Designing a minibinder against an Actinomycetes flavoprotein domain-containing protein

A phenylalanine lies beside a histidine on a helix of our target, a flavoprotein domain-containing protein from Actinomycetes. Acidic side chains dot the surrounding surface, and a 71-residue minibinder lays its strands across the site.

Target sequence: MAERVLYLVITAAGPAERIDVMIELARAEGWSVYCIASPSAVEHFLDLDAVRELTGHSVRTGYQGQGQPALPNADAVIVAPATYNTINKFALGIADTYVTTQLAELNGLGVPIVVLPFVNTGLAGNRSFQRSVEELRRSGVRVLLGEGEFEPHPPRTGDRAMATYPWKLALEAVSGS

Starting binder: RFRLYSRNRRRVRMTRRELERFARDRDLVVRYFEDQDGDLWARLYDRRTGRRVGYLAKRSADDGKFTVAID

Here is the predicted structure of the unmutated complex.
């Protein structure tokens, strides 16, 4: 039987420190997890060797290099944590990095994409951000932002938001279709 | 080889000064960065090789201390 393939796209926000939680939840449900990470997430938050041990696969940070296996086709995509920058670029169709290019291509191919934000109220209060969320939702992307999902927090209060980050909601969204 | 996500590690709370001593005692260098929320983090690097090690600590807004996972 073919395993279900999940791309876990990781960008540079505090919850990335506990990406192991998302990986373990996804693997417990039978997903084969392939992590794709932004350069800032790699530099600041991730332990690449540890993620490789948890998933069985190396973290992708760029295009395939010599000797690296091709990624299998994704059955679903979770972007968690998703930063303000990543959400805006994705909504605008900007493909200026490996991460943003992958998101643009996967969305264009109709692969289910769930976005779990991590943004404070200052960032979320921008009209441009609100338009980005609306545009992604119109394109069929599920953005888990709002009451009962991810709720933005006041600036410099991210400890509580990290502690209660709703990893399971993202997984339910890709599992329940 | 140090594992950031190991369940066998205990979490210890340290002031900045204690964290810097912890690092010196182990021949490590502390580098700080701020996240997009303005919170301060610390990563530790092997001083000889320049390679990062598996210590990642966030400073708590409540009391200004870093939480470090250690064996």
């Amino acid at each position: 039987m073919a395993e279900r393939v999940l791309y876990l796209v990781i960008t540079a926000a505090g919850p990335a420190e506990r990406i192991d939680v998302m990986i373990e939840l996804a693997r417990a449900e039978g997903w084969s997890v392939y992590c794709i990470a932004s350069p800032s997430a790699v530099e600041h938050f991730l332990d690449l060797d540890a993620v490789r041990e948890l998933t069985g696969h190396s973290v992708r940070t760029g295009y395939q290099g010599q000797g690296q296996p091709a990624l299998p086709n994704a059955d679903a995509v979770i972007v968690a944590p998703a930063t303000y920058n990543t959400i805006n670029k994705f909504a605008l169709g900007i493909a200026d990095t490996y991460v943003t290019t992958q998101l643009a291509e996967l969305n264009g191919l109709g692969v289910p994409i769930v976005v779990l934000p991590f943004v404070n109220t200052g960032l979320a209060g921008n009209r441009s951000f609100q338009r980005s969320v609306e545009e992604l939702r119109r394109s069929g992307v599920r953005v888990l932002l709002g009451e009962g999902e991810f709720e933005p927090h006041p600036p410099r209060t991210g400890d509580r938001a990290m502690a209660t980050y709703p990893w399971k909601l993202a997984l339910e969204a890709v599992s329940g279709s | 080889r140090f594992r950031l996500y190991s369940r066998n590690r205990r979490r210890v709370r340290m002031t900045r000064r204690e964290l810097e001593r912890f690092a010196r005692d182990r021949d490590l260098v502390v580098r700080y960065f701020e996240d997009q929320d303005g919170d301060l983090w610390a990563r530790l690097y092997d001083r000889r090789t320049g390679r990062r090690v598996g210590y990642l600590a966030k400073r708590s807004a409540d009391d200004g201390k870093f939480t470090v996972a250690i064996d």

At the outset, the binder's Phe33, Trp41 and Leu56 gather around that phenylalanine, target Phe45. Nothing here is measured: the structures are computed, and each mutation's effect is inferred from how a model rates the interface. Each candidate is made from and compared with the working design, the best so far.

1. What happens when binder Phe33 goes to His and Asp39 to Arg? Computed binding goes down sharply. Phe33 rested against target His44 and Phe45, while Asp39 only grazed Arg156 and Gly158. The binder can no longer be placed reliably, perhaps because histidine is too polar for the aromatic patch, though either mutation could be responsible.

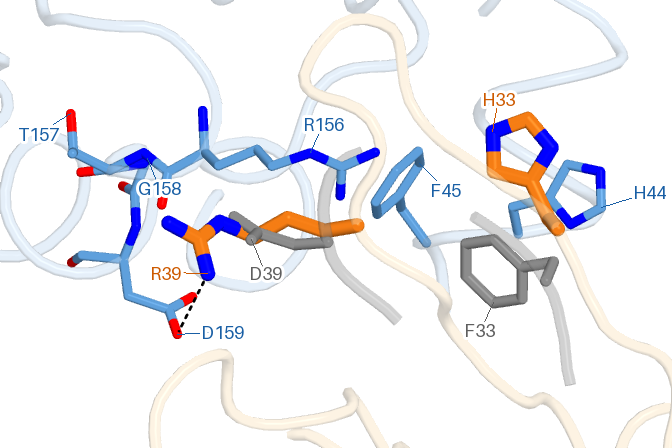
Binder Phe33 to His and Asp39 to Arg are shown with target His44, Phe45 and Arg156, with old side chains gray, new ones orange and target residues blue. These views use one predicted model apiece and draw its polar contacts as dashes; only those that persist from model to model count as bonds in the text.

2. How about Tyr5 to Met with Ser60 to Arg? This candidate is predicted to bind more weakly. In its loop, Met5 sits closer against target Asp20 than tyrosine did, and position 60 still only brushes target Asp159. Binder Arg43 stops leaning on target His44, which may contribute.

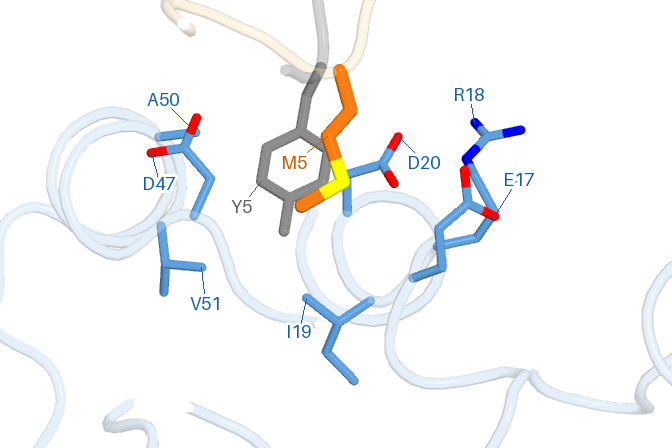
Binder Tyr5 to Met is shown with target Asp20, Asp47, Ala50 and Val51.

3. Suppose we change Trp41 to His and Ala61 to Leu? We expect a far weaker binder, and no dependable pose emerges. From the third strand, Trp41 covered target Gly14, Glu17, Phe45 and Met162, whereas Ala61 hardly reached the target. Losing the broad indole ring is the likelier cause.

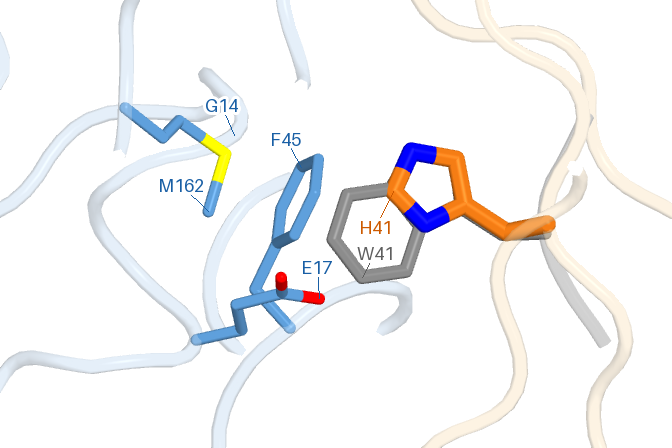
Binder Trp41 to His is shown with target Gly14, Glu17, Phe45 and Met162.

4. What follows from Tyr5 to His and Phe33 to Gln? Computed binding falls steeply, and the binder's placement becomes uncertain. Tyr5 only skimmed target Asp20, so suspicion falls on removing the ring that met target His44 and Phe45. Both polar replacements of Phe33 fare badly, although neither comes alone.

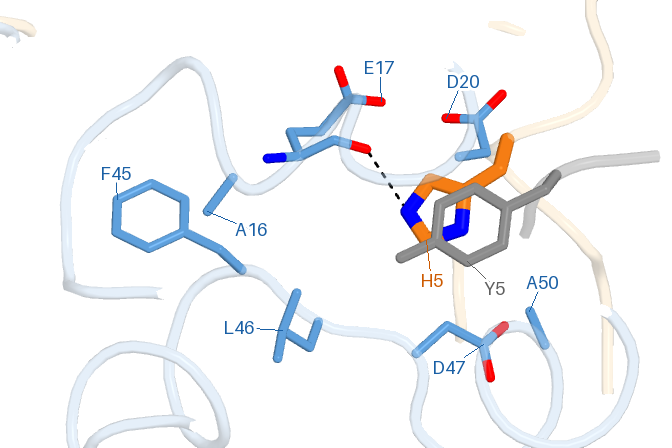
Binder Tyr5 to His is shown with target Asp20, Asp47 and Ala50.

5. What do Tyr45 to Arg and Lys58 to Arg bring? Computed binding goes up, and this becomes the working design. Binder Arg45 forms a salt bridge with target Glu43, which tyrosine scarcely reached. Arg58 trades lysine's bridge to target Asp159 for one to Glu17, while lying against Asp159 and Met162. Binder Arg52 and Asp62 also gain bridges, to target Glu43 and Arg160 respectively. Long, positive side chains plausibly suit these acids, but neither mutation can take sole credit.

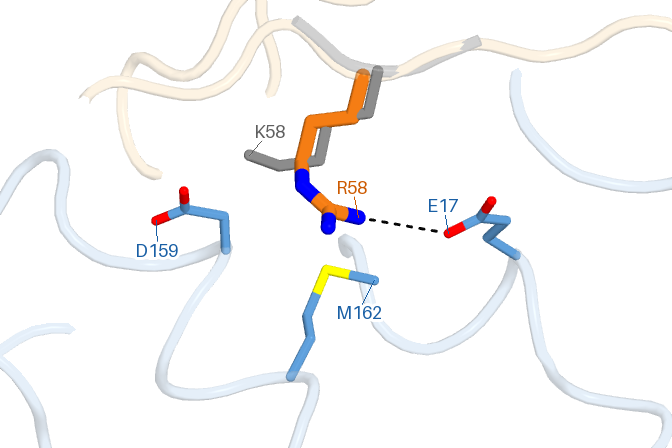
Binder Lys58 to Arg is shown with target Glu17, Asp159 and Met162.

6. Where do Arg3 to Ser and Arg51 to Glu leave us? Predicted binding is about the same, and the working design stays. Ser3 gives up a salt bridge with target Glu53, and position 51 makes no lasting contact either way. Binder Arg58 loses its bridge to target Glu17, while Tyr5 gains a hydrogen bond to the backbone of target Asp47. Those bridges may be dispensable, or the new bond may compensate.

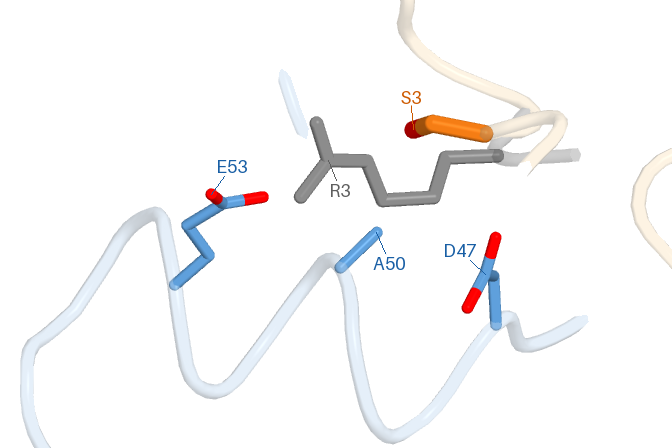
Binder Arg3 to Ser is shown with target Asp47, Ala50 and Glu53.

7. What if Asp37 goes to Gln and Arg45 to Lys? The candidate is predicted to bind much more weakly. From its loop, Asp37 hydrogen-bonded to target Asn120 and His153 and the backbone of Arg156 and Gly158. The longer, neutral glutamine shifts to target Phe118, Val119 and the backbone of Asn120. Lys45 keeps its charge yet lets go of target Glu43. Either loss could matter.

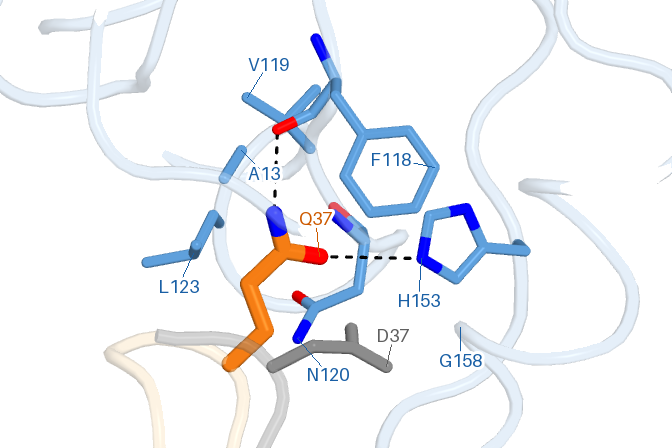
Binder Asp37 to Gln is shown with target Phe118, Val119, Asn120 and His153.

8. How do Leu4 to Arg and Tyr5 to Phe fare? Computed binding drops a long way. In the working design, Leu4 holds target Asp47 through packing and a backbone hydrogen bond, and Tyr5 nestles among target Asp20, Asp47, Ala50, Val51 and Leu54. Afterwards, Arg4 rests on Leu54 and Phe5 merely grazes Asp20. The loop seems to lose its seat, whether through the added charge or the missing hydroxyl.

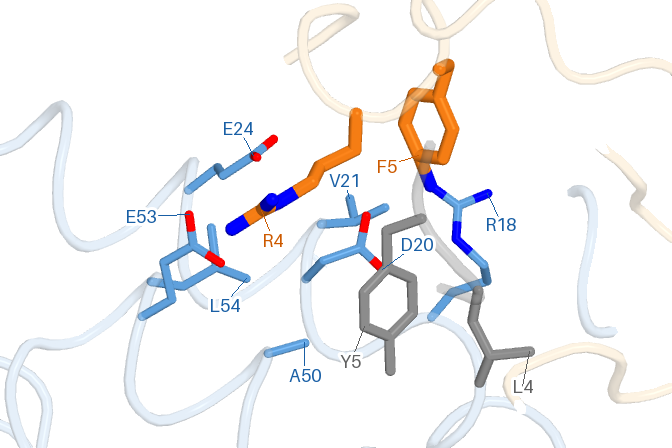
Binder Leu4 to Arg and Tyr5 to Phe are shown with target Asp20, Ala50 and Leu54, with the old binder overlaid on the new pose.

9. And Tyr5 to Lys with Asp37 to Tyr? A much weaker binder is expected, with no trustworthy pose. Lysine removes the ring that lay against target Ala50, Val51 and Leu54, while tyrosine puts bulk where a small acid bonded to target Asn120 and His153. Both loops may be disturbed.

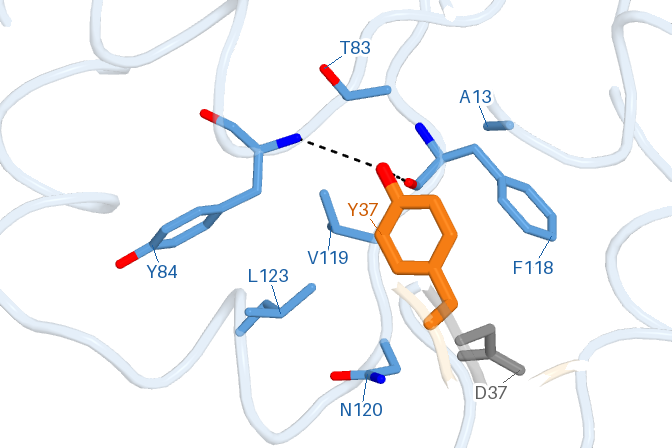
Binder Asp37 to Tyr is shown with target Thr83, Phe118 and Asn120.

10. What comes of Arg11 to Trp and Asp37 to Gln? Predicted binding goes down heavily. Trp11 removes a positive charge near target Arg18, though binder Arg9 now approaches that residue instead. Gln37 again leaves target His153 for Phe118 and Val119. Seeing this shift with different companion mutations strengthens the inference that aspartate's hydrogen bonds matter.

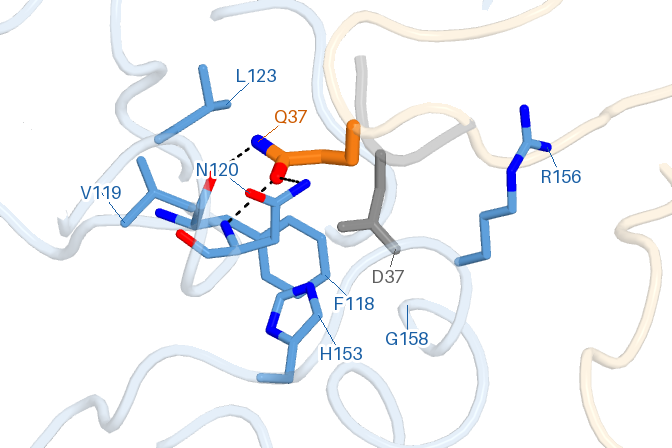
Binder Asp37 to Gln is shown with target Phe118, Asn120, His153 and Arg156.

11. What about Leu56 to Lys and Arg58 to Tyr? This one is predicted to bind far more weakly. Leu56 lay against target Glu17 and Phe45, and Arg58 engaged Glu17, Asp159 and Met162. Neither replacement keeps a steady contact from the fourth strand. A charge may be unwelcome beside Phe45, and tyrosine cannot supply arginine's attraction to the acids.

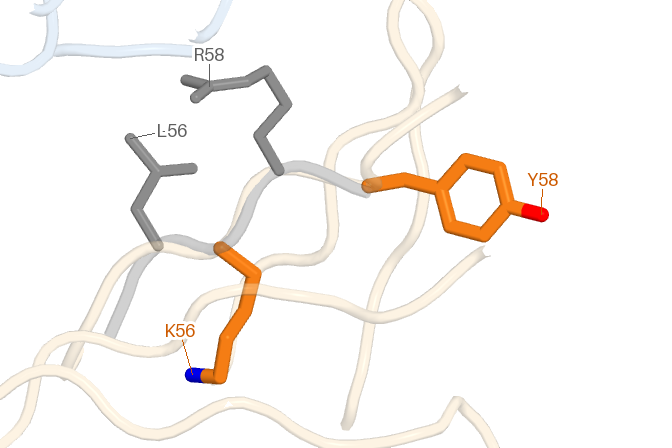
Binder Leu56 to Lys and Arg58 to Tyr are shown with the old binder overlaid on the new pose and no target residue near enough to draw.

12. Suppose Arg45 goes to Tyr and Arg58 to Leu? Computed binding goes down. Binder Tyr45 does not hold target Glu43, and Leu58 touches target Asp159 but gives up Glu17 and Met162. This fits a preference for arginine at one or both positions.

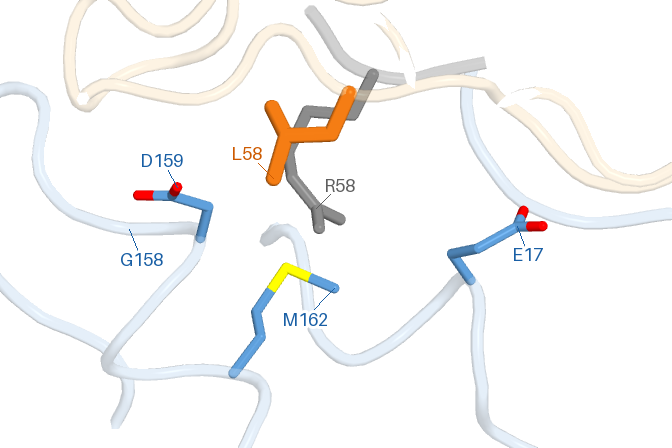
Binder Arg58 to Leu is shown with target Glu17, Asp159 and Met162.

13. What do we get from Trp41 to Leu and Arg43 to Trp? The prediction is a much weaker binder. Leu41 only skims target Glu17 and Phe45, suggesting that hydrophobicity without tryptophan's breadth is insufficient. Binder Arg43 hydrogen-bonded to the backbone of target Glu43, His44 and Leu46, whereas Trp43 holds only His44.

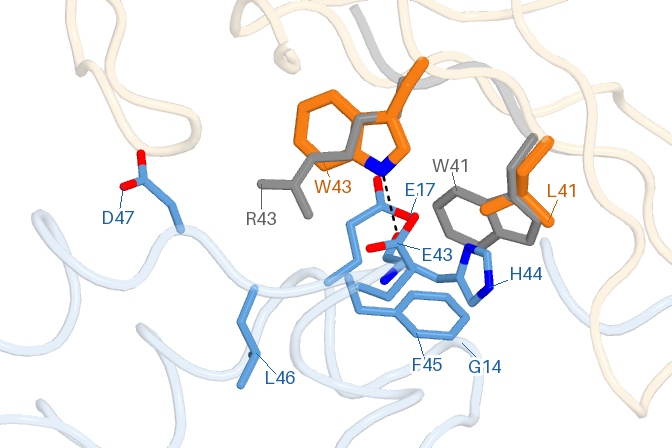
Binder Trp41 to Leu and Arg43 to Trp are shown with target Glu17, His44, Phe45 and Leu46.

14. How about Arg52 to Pro with Lys65 to Leu? This candidate is predicted to bind more tightly and becomes the working design. Arg52 rested against target Val42 and bridged to Glu43, which Pro52 scarcely reaches. Position 65 has no lasting contact before or after. The contacts do not explain the gain. Proline might stiffen its loop, or leucine might favor its strand.

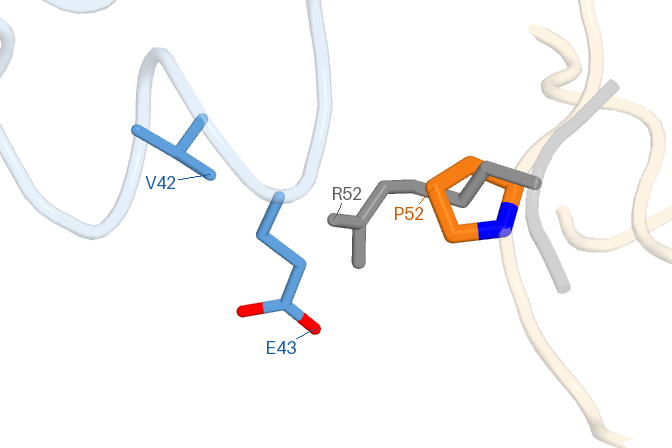
Binder Arg52 to Pro is shown with target Val42 and Glu43.

15. What happens with Trp41 to Lys and Arg43 to Met? Computed binding plunges. Lys41 finds a salt bridge with target Asp159 but abandons the surface tryptophan covered. Met43 rests on target Phe45 without arginine's bonds to the backbone of His44 and Leu46, and binder Leu56 comes off Phe45. The new contacts apparently cannot repay these losses.

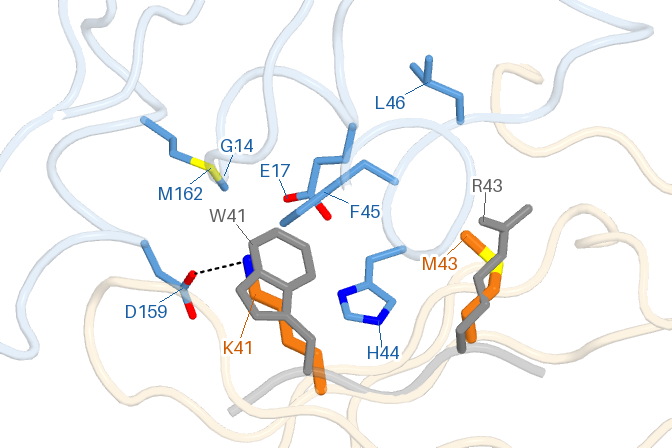
Binder Trp41 to Lys and Arg43 to Met are shown with target His44, Phe45, Asp159 and Met162.

16. What follows from Asp39 to Ser and Arg43 to His? We expect a weaker binder. Position 39 loses only glancing contacts around target Gly158. The shorter His43 still bonds to the backbone of target His44 but misses Leu46, which suggests that arginine's reach is useful.

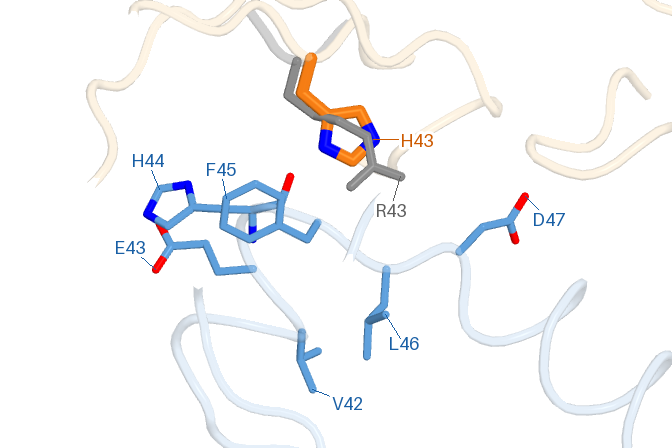
Binder Arg43 to His is shown with target His44, Phe45 and Leu46.

The best design overall is candidate 14, carrying Tyr45 to Arg, Arg52 to Pro, Lys58 to Arg and Lys65 to Leu. It is predicted to bind far more tightly than the start, through a confidently modelled interface.

Final binder: RFRLYSRNRRRVRMTRRELERFARDRDLVVRYFEDQDGDLWARLRDRRTGRPVGYLARRSADDGLFTVAID

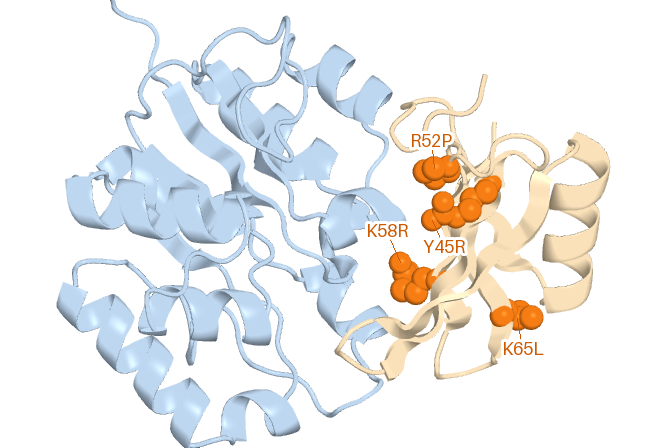
The whole final complex shows the target in pale blue and the binder in pale orange, with side chains that differ from the start as orange spheres.

So what does this target want? Since the mutations come in pairs, each position's role remains an inference. The predictions favor a hydrophobic center around target Phe45, with an aromatic ring at binder position 33, a broad tryptophan at 41 and leucine at 56. Around it, they favor binder Arg43 reaching the target's backbone, and Arg45 and Arg58 facing the acidic surface near target Glu43 and Asp159. In the binder's loops, they favor a short acid at 37 for target Asn120 and His153, and Leu4 and Tyr5 seated by target Asp47.

The predictions argue against shrinking the central side chains or making them polar, enlarging Asp37, or trading broad packing for a salt bridge. Nor do they require every outlying bridge, since the best design does without the one from binder position 52.